Client: A tryptophan stands out on one helix of the site I'm looking at, on a bacterial transcriptional regulator of the GntR family. I also have a minibinder of 75 residues.

Target sequence: MENFSIDERSGVPIWVQLRNRLVYLIQTGRYQPGDQLPTVHEMAVNLNINYNTVNKVYRSMETSGLIMSKRGRGTFVAENPAFDDEDSLESTIDAMMGDFIRQCEELGMTREEIAGRLQDKISRMG

Starting binder: SDDAEAARKGTDLYLQAKASDDIDELEDLHDRFFDVWNGYIRRNGLSNLALVSLLDARDNDIVEIIEERKRRAAQ

Predicted complex (target, then binder):
Amino acid sequence: MENFSIDERSGVPIWVQLRNRLVYLIQTGRYQPGDQLPTVHEMAVNLNINYNTVNKVYRSMETSGLIMSKRGRGTFVAENPAFDDEDSLESTIDAMMGDFIRQCEELGMTREEIAGRLQDKISRMG
Amino acid sequence: SDDAEAARKGTDLYLQAKASDDIDELEDLHDRFFDVWNGYIRRNGLSNLALVSLLDARDNDIVEIIEERKRRAAQ
């Protein structure tokens, strides 16, 4: 979970931010099938968020077939993760766009500069 | 509408949870409430953020009710 933190002032619910991040990590292969996730407690402590918020996200992802609990062993990425259209498209796009913006900002770009450079790049890809 | 149905089902389950003193019943109501919350999100995403936030807050409240009942029973 390098460089991930919850933004409580964004207006995006905390559970959404966490779910989107975890889906992104699975989709991009940072978490691979069979990998063990942090426990609900560890995740809650690491992000300094409510235990029930993490629990709801894990339960939702398990219901969707993205992760699974193994009795006495913890929680793992499913062997064949099932992504709904909403999870696979919107979550991935949001995560990719967020990573792009953050990397540009770390190089010193303002959001206005990022938007302009992106627009210019798109118009030249024709 | 799906919004109205989720709001109605969620409110009904929430009010039943607030009225219940039975931990087993509360656990069942919570499971059913979670299904309303999670099912709504799978179908609609965040199209109605106010409703999603309300359902999330009520889910948290039901969990606290259960924990309070468990503490009382342990005394």
């Amino acid at each position: 979970m390098e460089n991930f933190s919850i933004d409580e002032r964004s207006g995006v619910p905390i559970w959404v931010q966490l779910r989107n991040r975890l889906v992104y990590l699975i989709q991009t292969g940072r978490y691979q099938p069979g990998d063990q996730l942090p426990t609900v407690h560890e995740m809650a402590v690491n992000l300094n968020i409510n235990y029930n918020t993490v629990n709801k996200v894990y339960r939702s992802m398990e219901t969707s077939g993205l992760i699974m609990s193994k009795r006495g062993r913890g929680t793992f990425v499913a062997e064949n993760p099932a992504f709904d259209d909403e999870d696979s498209l919107e979550s991935t796009i949001d995560a990719m766009m967020g990573d792009f913006i953050r990397q540009c900002e770390e190089l010193g770009m303002t959001r206005e500069e990022i938007a302009g450079r992106l627009q210019d790049k798109i118009s030249r890809m024709g | 509408s799906d919004d109205a149905e989720a709001a109605r089902k969620g409110t009904d389950l929430y009010l039943q949870a607030k009225a219940s003193d039975d931990i087993d019943e509360l656990e069942d109501l919570h499971d059913r409430f979670f299904d309303v919350w999670n099912g709504y999100i799978r179908r609609n995403g965040l199209s109605n953020l106010a409703l999603v936030s309300l359902l999330d807050a009520r889910d948290n409240d039901i969990v606290e009710i259960i924990e309070e009942r468990k503490r009382r029973a342990a005394q």

How do the two fit together?

Consultant: That is the target's Trp15, and the binder surrounds it with Trp37, Ile41, Leu46 and Val52. Nearby, acidic binder residues pair with the target's Lys56 and Arg59. All the structures and binding outcomes here come from a model, not from measurement. Each mutant is made from the best design so far, the incumbent, and compared with it.

Client: What happens with F34M, I41A and L46F together?

Consultant: They are predicted to diminish binding sharply. In the incumbent, Phe34 on helix 2 lies across the target's Lys56, Arg59 and Ser60. Ile41 rests against the target's Trp15, and Leu46, in a loop, covers both Trp15 and Val16. The mutant has no reliable pose, and with several hydrophobic contacts reshaped at once, no single swap can be blamed.

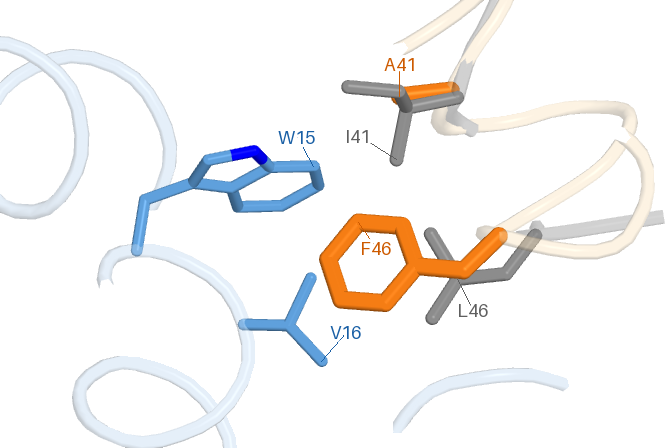
L46F and I41A overlaid on the earlier pose near the target's Trp15 and Val16, with old side chains gray, new ones orange and target residues blue. In every panel, a dashed line is a polar contact in that particular model; the text follows the consensus of the predictions, so the two can differ.

Client: And D56F, on helix 3?

Consultant: A large predicted loss. The binder's Asp56 forms a salt bridge with the target's Lys56, plus a hydrogen bond involving the backbone. Phenylalanine is bulky and cannot pair with a charge, which may be why the model finds no convincing placement.

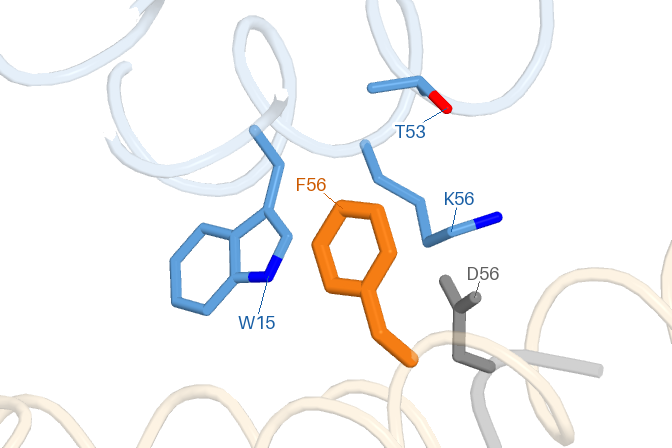
D56F beside the target's Trp15, Thr53 and Lys56.

Client: What about D31Y, F34Q and V52L?

Consultant: That mutant is expected to be a weaker binder, and its pose is uncertain. It gives up the charge that pairs the binder's Asp31 with the target's Arg59, replaces the Phe34 ring with a polar chain, and enlarges Val52 beside the target's Trp15. Any of these could contribute.

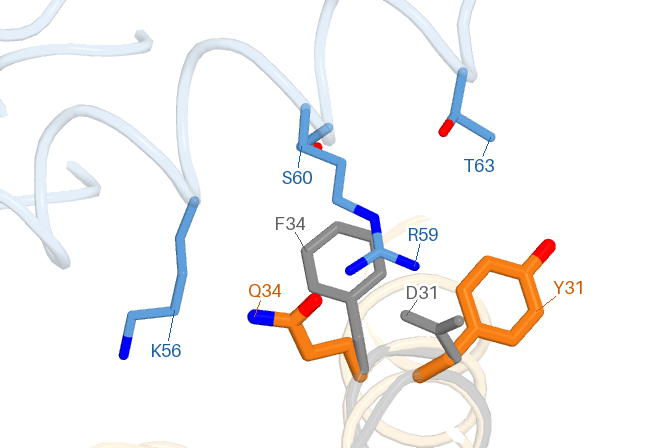
F34Q and D31Y overlaid on the earlier pose, with the target's Lys56, Arg59, Ser60 and Thr63.

Client: Suppose we combine N44Q, S53Y and D56E.

Consultant: Predicted affinity is far lower, with no dependable pose. The binder's Asn44 and Ser53 have no steady hold on the target, so lengthening Asp56, the partner of the target's Lys56, is a natural suspect. But a big tyrosine at 53 could also intrude, and this mutant cannot separate the effects.

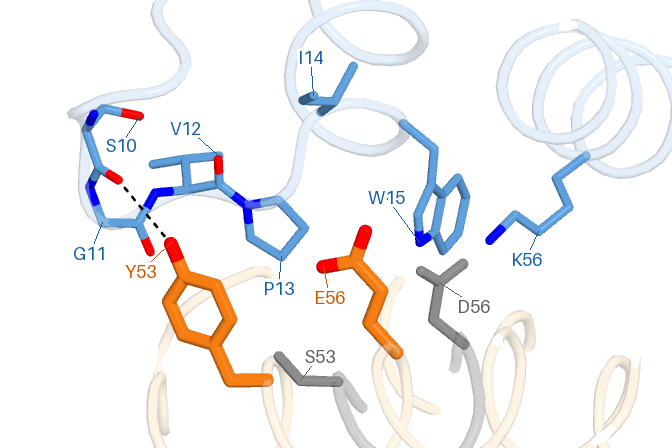
D56E and S53Y near the target's Gly11, Pro13, Trp15 and Lys56.

Client: How do R42P, L46F and D56L fare?

Consultant: The predicted loss is large, and the binder no longer settles anywhere definite. Its Arg42 only grazes the target's Thr63, Ser64 and Asp84, but proline may disrupt helix 2. Meanwhile Leu46 grows beside the target's Trp15 and Val16, and leucine at 56 cannot make the salt bridge. The cause could be any or all of them.

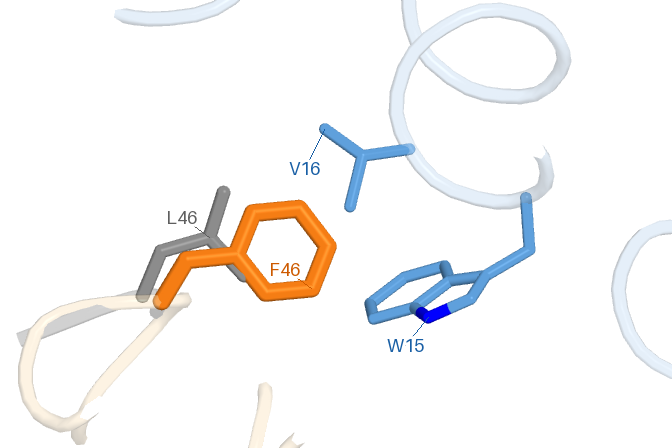
L46F overlaid on the earlier pose, by the target's Trp15 and Val16.

Client: What does N60G do?

Consultant: It is expected to make a much weaker binder. Asn60, on the binder's helix 3, hydrogen bonds to the target's Asn52 and Lys56. Glycine has no side chain to offer and tends to loosen helices. No trustworthy pose emerges.

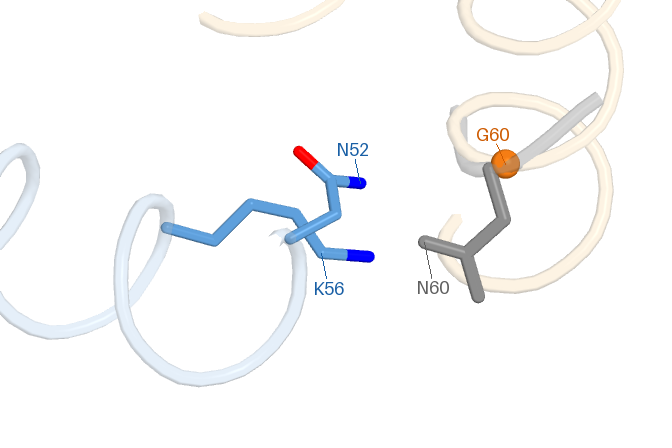
N60G overlaid on the earlier pose, facing the target's Asn52 and Lys56.

Client: And N60Y?

Consultant: Again predicted affinity is much lower, and the placement is unresolved. Tyrosine can hydrogen bond, but its hydroxyl sits far beyond the asparagine amide. Taken with glycine, this suggests that the target's Asn52 and Lys56 favor a compact polar partner.

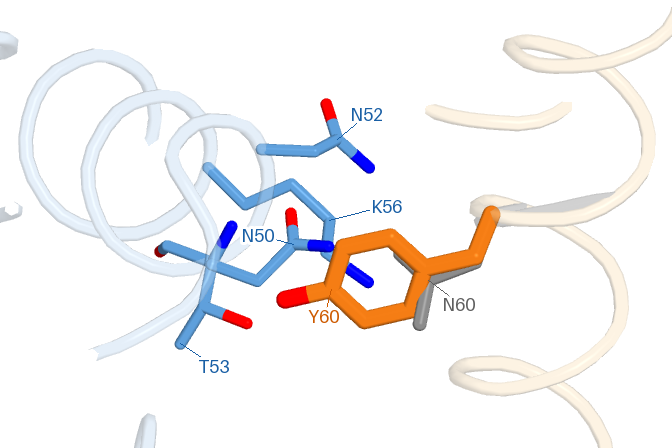
N60Y overlaid on the earlier pose among the target's Asn50, Asn52, Thr53 and Lys56.

Client: What about I41V, on helix 2?

Consultant: This swap is predicted to boost binding greatly, and the mutant becomes the incumbent. Valine leans on the target's Trp15 just as isoleucine does, so the contacts do not explain the size of the change. Perhaps being a carbon smaller lets it sit more comfortably against the ring.

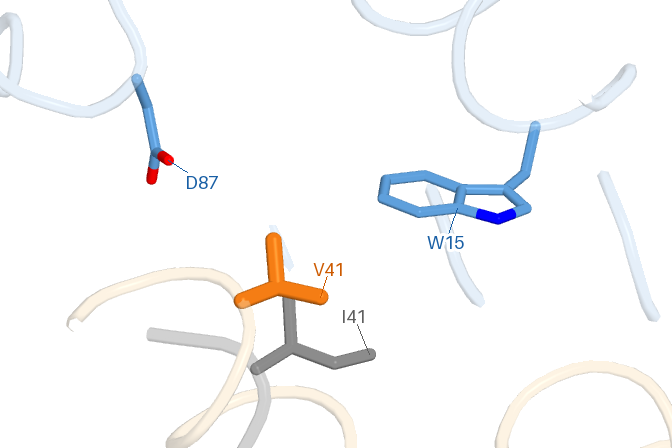
I41V with the target's Trp15 and Asp87.

Client: Then V41K, at the same position?

Consultant: A steep predicted loss, without a credible pose. The binder's Val41 offers a small nonpolar surface to the target's Trp15. Lysine can lie against aromatic rings, but here its length and charge probably fit poorly. Valine stays.

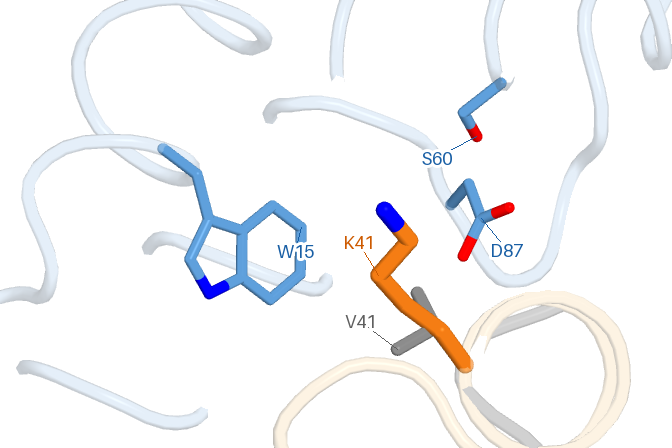
V41K overlaid on the earlier pose, near the target's Trp15, Ser60 and Asp87.

Client: How does D59Q compare?

Consultant: It is predicted to diminish binding severely. Asp59, on the binder's helix 3, hydrogen bonds to the target's Asn52 and lies against Lys56, forming a salt bridge with it. Glutamine is neutral and longer, and either difference might explain why the pose becomes unreliable.

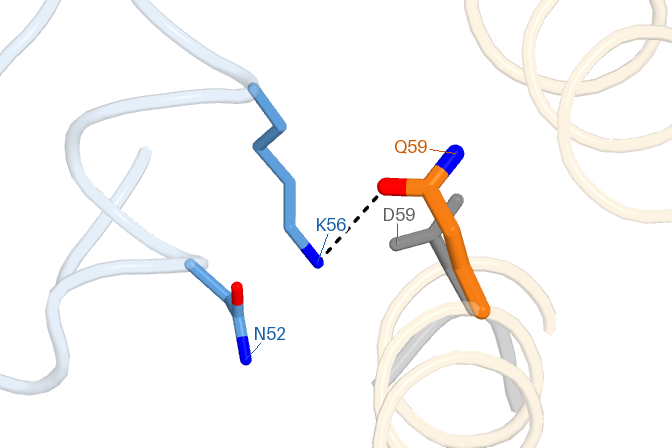
D59Q next to the target's Asn52 and Lys56.

Client: And D56E by itself?

Consultant: Predicted affinity is far lower, and the model cannot place the binder with confidence. Glutamate keeps the charge that Asp56 presents to the target's Lys56, adding only a methylene. I infer that charge is not enough here, and the acid must also have the right reach.

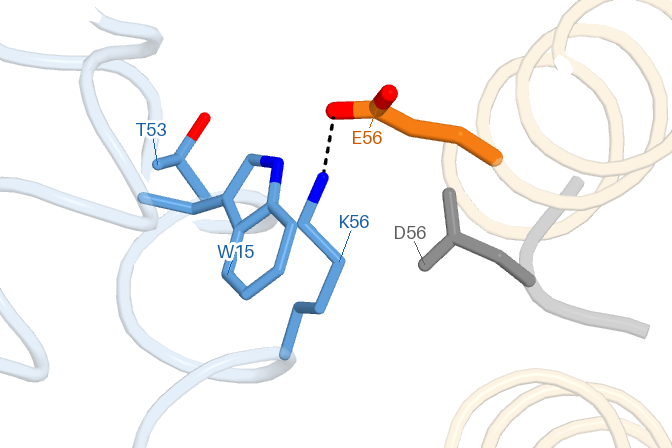
D56E alongside the target's Trp15, Thr53 and Lys56.

Client: What happens with W37E, on helix 2?

Consultant: A large predicted gain, so this is the new incumbent. The binder's Trp37 rests on the target's Trp15 and Lys56. Glutamate keeps those contacts and adds a salt bridge to Lys56, which plausibly helps.

The interface also shifts. The binder's Arg42 now pairs with the target's Asp87 and lies against Arg19, despite their like charges. The binder's Leu46 and Val52 leave the target's Trp15, and Asp56 loses its backbone hydrogen bond. The benefit may therefore reflect the whole rearrangement.

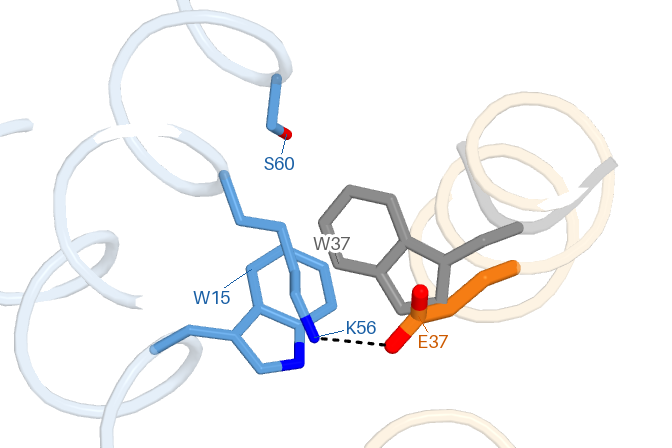
W37E with the target's Trp15, Lys56 and Ser60.

Client: What about D56H in that design?

Consultant: We expect a much weaker binder. The binder's Asp56 now nestles against the target's Pro13 and Trp15 while bridging to Lys56. Histidine keeps the packing, and the binder's Phe34 even gains contact with Trp15, but the salt bridge becomes a hydrogen bond. Every replacement at 56 so far fits a need for both negative charge and a short side chain.

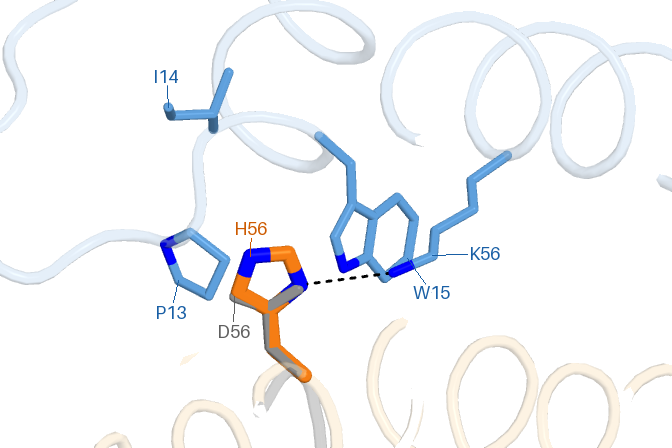
D56H, with the old binder overlaid on the new pose, near the target's Pro13, Ile14, Trp15 and Lys56.

Client: And D35H, E37D and S53N together?

Consultant: They are predicted to boost binding, and all three pass into the incumbent. The binder's His35 brushes the target's Arg59, where Asp35 has no lasting contact. Asp37 keeps the salt bridge to the target's Lys56 but gives up glutamate's packing against it and Trp15. On the binder's helix 3, Ser53 only skims the target's Gly11 and Pro13, whereas Asn53 hydrogen bonds to the Gly11 backbone and rests on Pro13. This mutant alone cannot say which swap matters.

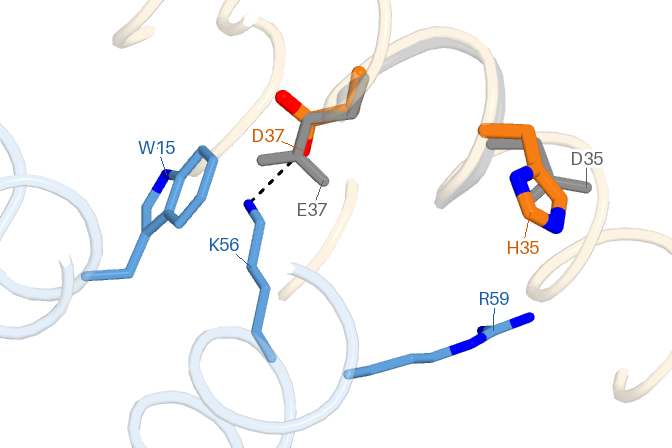
E37D and D35H near the target's Trp15, Lys56 and Arg59.

Client: How does F34E do?

Consultant: Predicted affinity is far lower, with no settled pose. The binder's Phe34 spans the target's Lys56, Arg59 and Ser60. An acid might seem suited to those basic residues, but their side chains have long hydrocarbon stems that a flat ring can cover. That packing appears to be worth more than another charge.

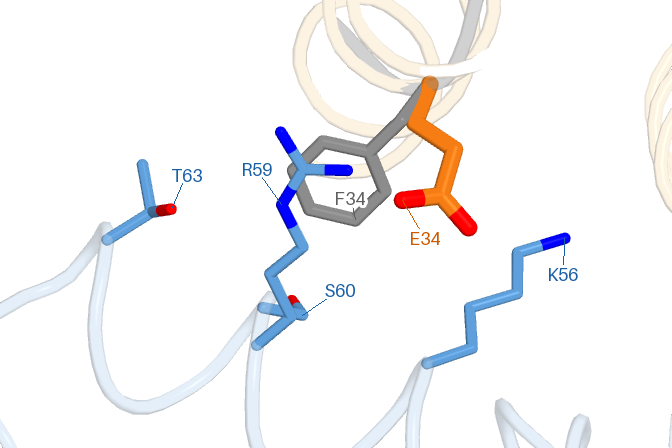
F34E overlaid on the earlier pose, against the target's Lys56, Arg59, Ser60 and Thr63.

Client: What about N53Q?

Consultant: Predicted binding is essentially unchanged, so the incumbent stands. Glutamine keeps the hydrogen bond to the backbone of the target's Gly11 but loses contact with Pro13, and the binder's Leu46 slips off the target's Val16. This edge of the site seems able to absorb small adjustments.

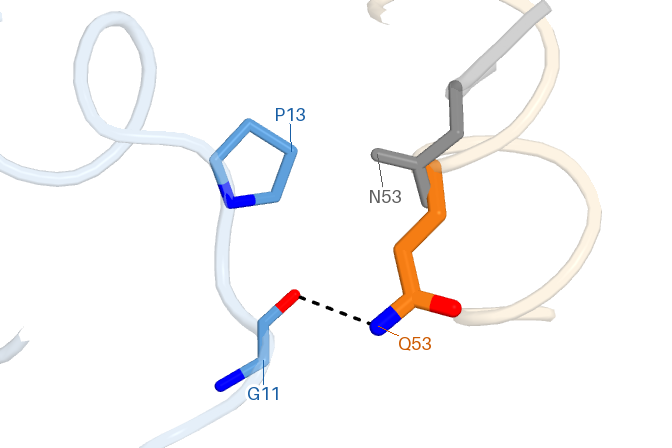
N53Q by the target's Gly11 and Pro13.

Client: And V52W, on helix 3?

Consultant: That is a predicted loss. The binder's Val52 sits against the target's Pro13, and tryptophan reaches Val16 as well. The binder's Leu49 picks up the target's Val12, but Leu46 loses Val16. The big ring may be displacing a neighbor that already fits well.

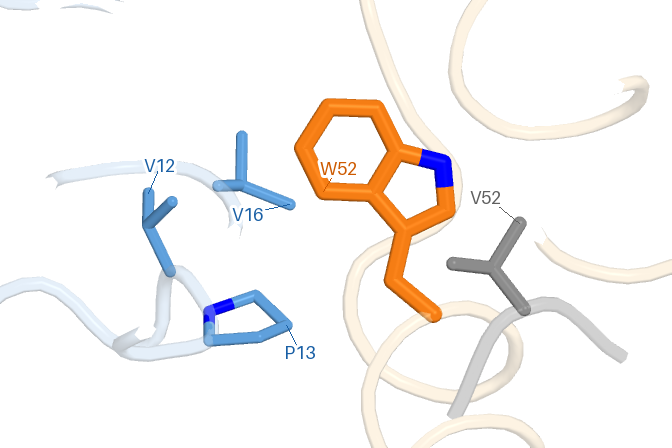
V52W with the target's Val12, Pro13 and Val16.

Client: What does N53S do?

Consultant: Predicted affinity stays about level, and Asn53 is kept. Serine gives up the hydrogen bond to the target's Gly11 and makes only glancing contact there and at Pro13. Since this undoes S53N at no evident cost, the earlier three-swap gain probably comes from D35H, E37D or both.

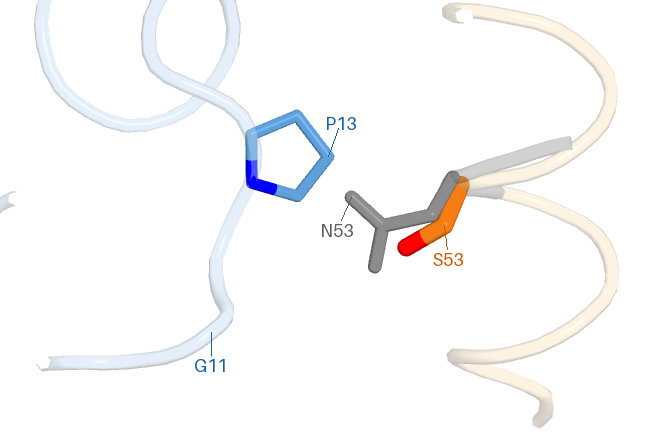
N53S beside the target's Gly11 and Pro13.

Client: So which design comes out best?

Consultant: The incumbent carrying D35H, W37D, I41V and S53N relative to the start. It is expected to be a much stronger binder than the starting design, and its modelled interface is confident.

Final binder: SDDAEAARKGTDLYLQAKASDDIDELEDLHDRFFHVDNGYVRRNGLSNLALVNLLDARDNDIVEIIEERKRRAAQ

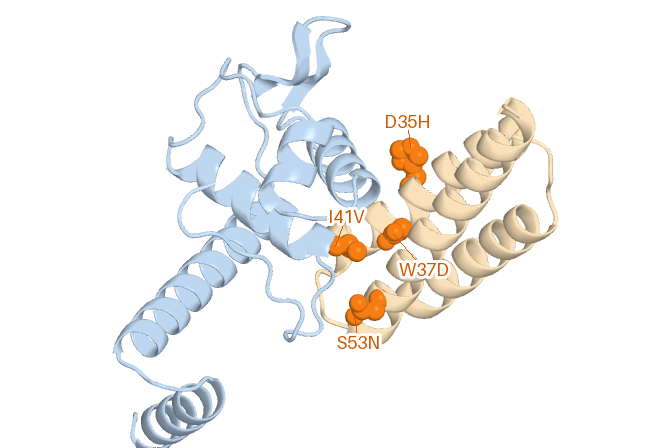
The whole final complex, with the target pale blue, the binder pale orange and side chains that differ from the start as orange spheres.

Client: What does this target want from a binder?

Consultant: The predictions favor acidic and compact polar groups around the target's Lys56 and Asn52. On the binder, that means an acid at 37, aspartate at 56 and 59, and asparagine at 60. They also favor Phe34 across the target's Lys56, Arg59 and Ser60, and small hydrophobic side chains, Val41 and Val52, against the target's Trp15 and Pro13.

Other contacts persist without being tested singly. The binder's Asp31 pairs with the target's Arg59, Asn38 bonds to Ser60, Arg42 bridges to Asp84 and Asp87, and Leu46 covers Val12 and Val16. Binder position 53 accepts serine, asparagine or glutamine about equally.

The predictions argue against lengthening or neutralizing the binder's Asp56, or putting glutamine at 59, glycine or tyrosine at 60, glutamate at 34, lysine at 41 or tryptophan at 52. At this site, the right reach appears to matter as much as the right charge.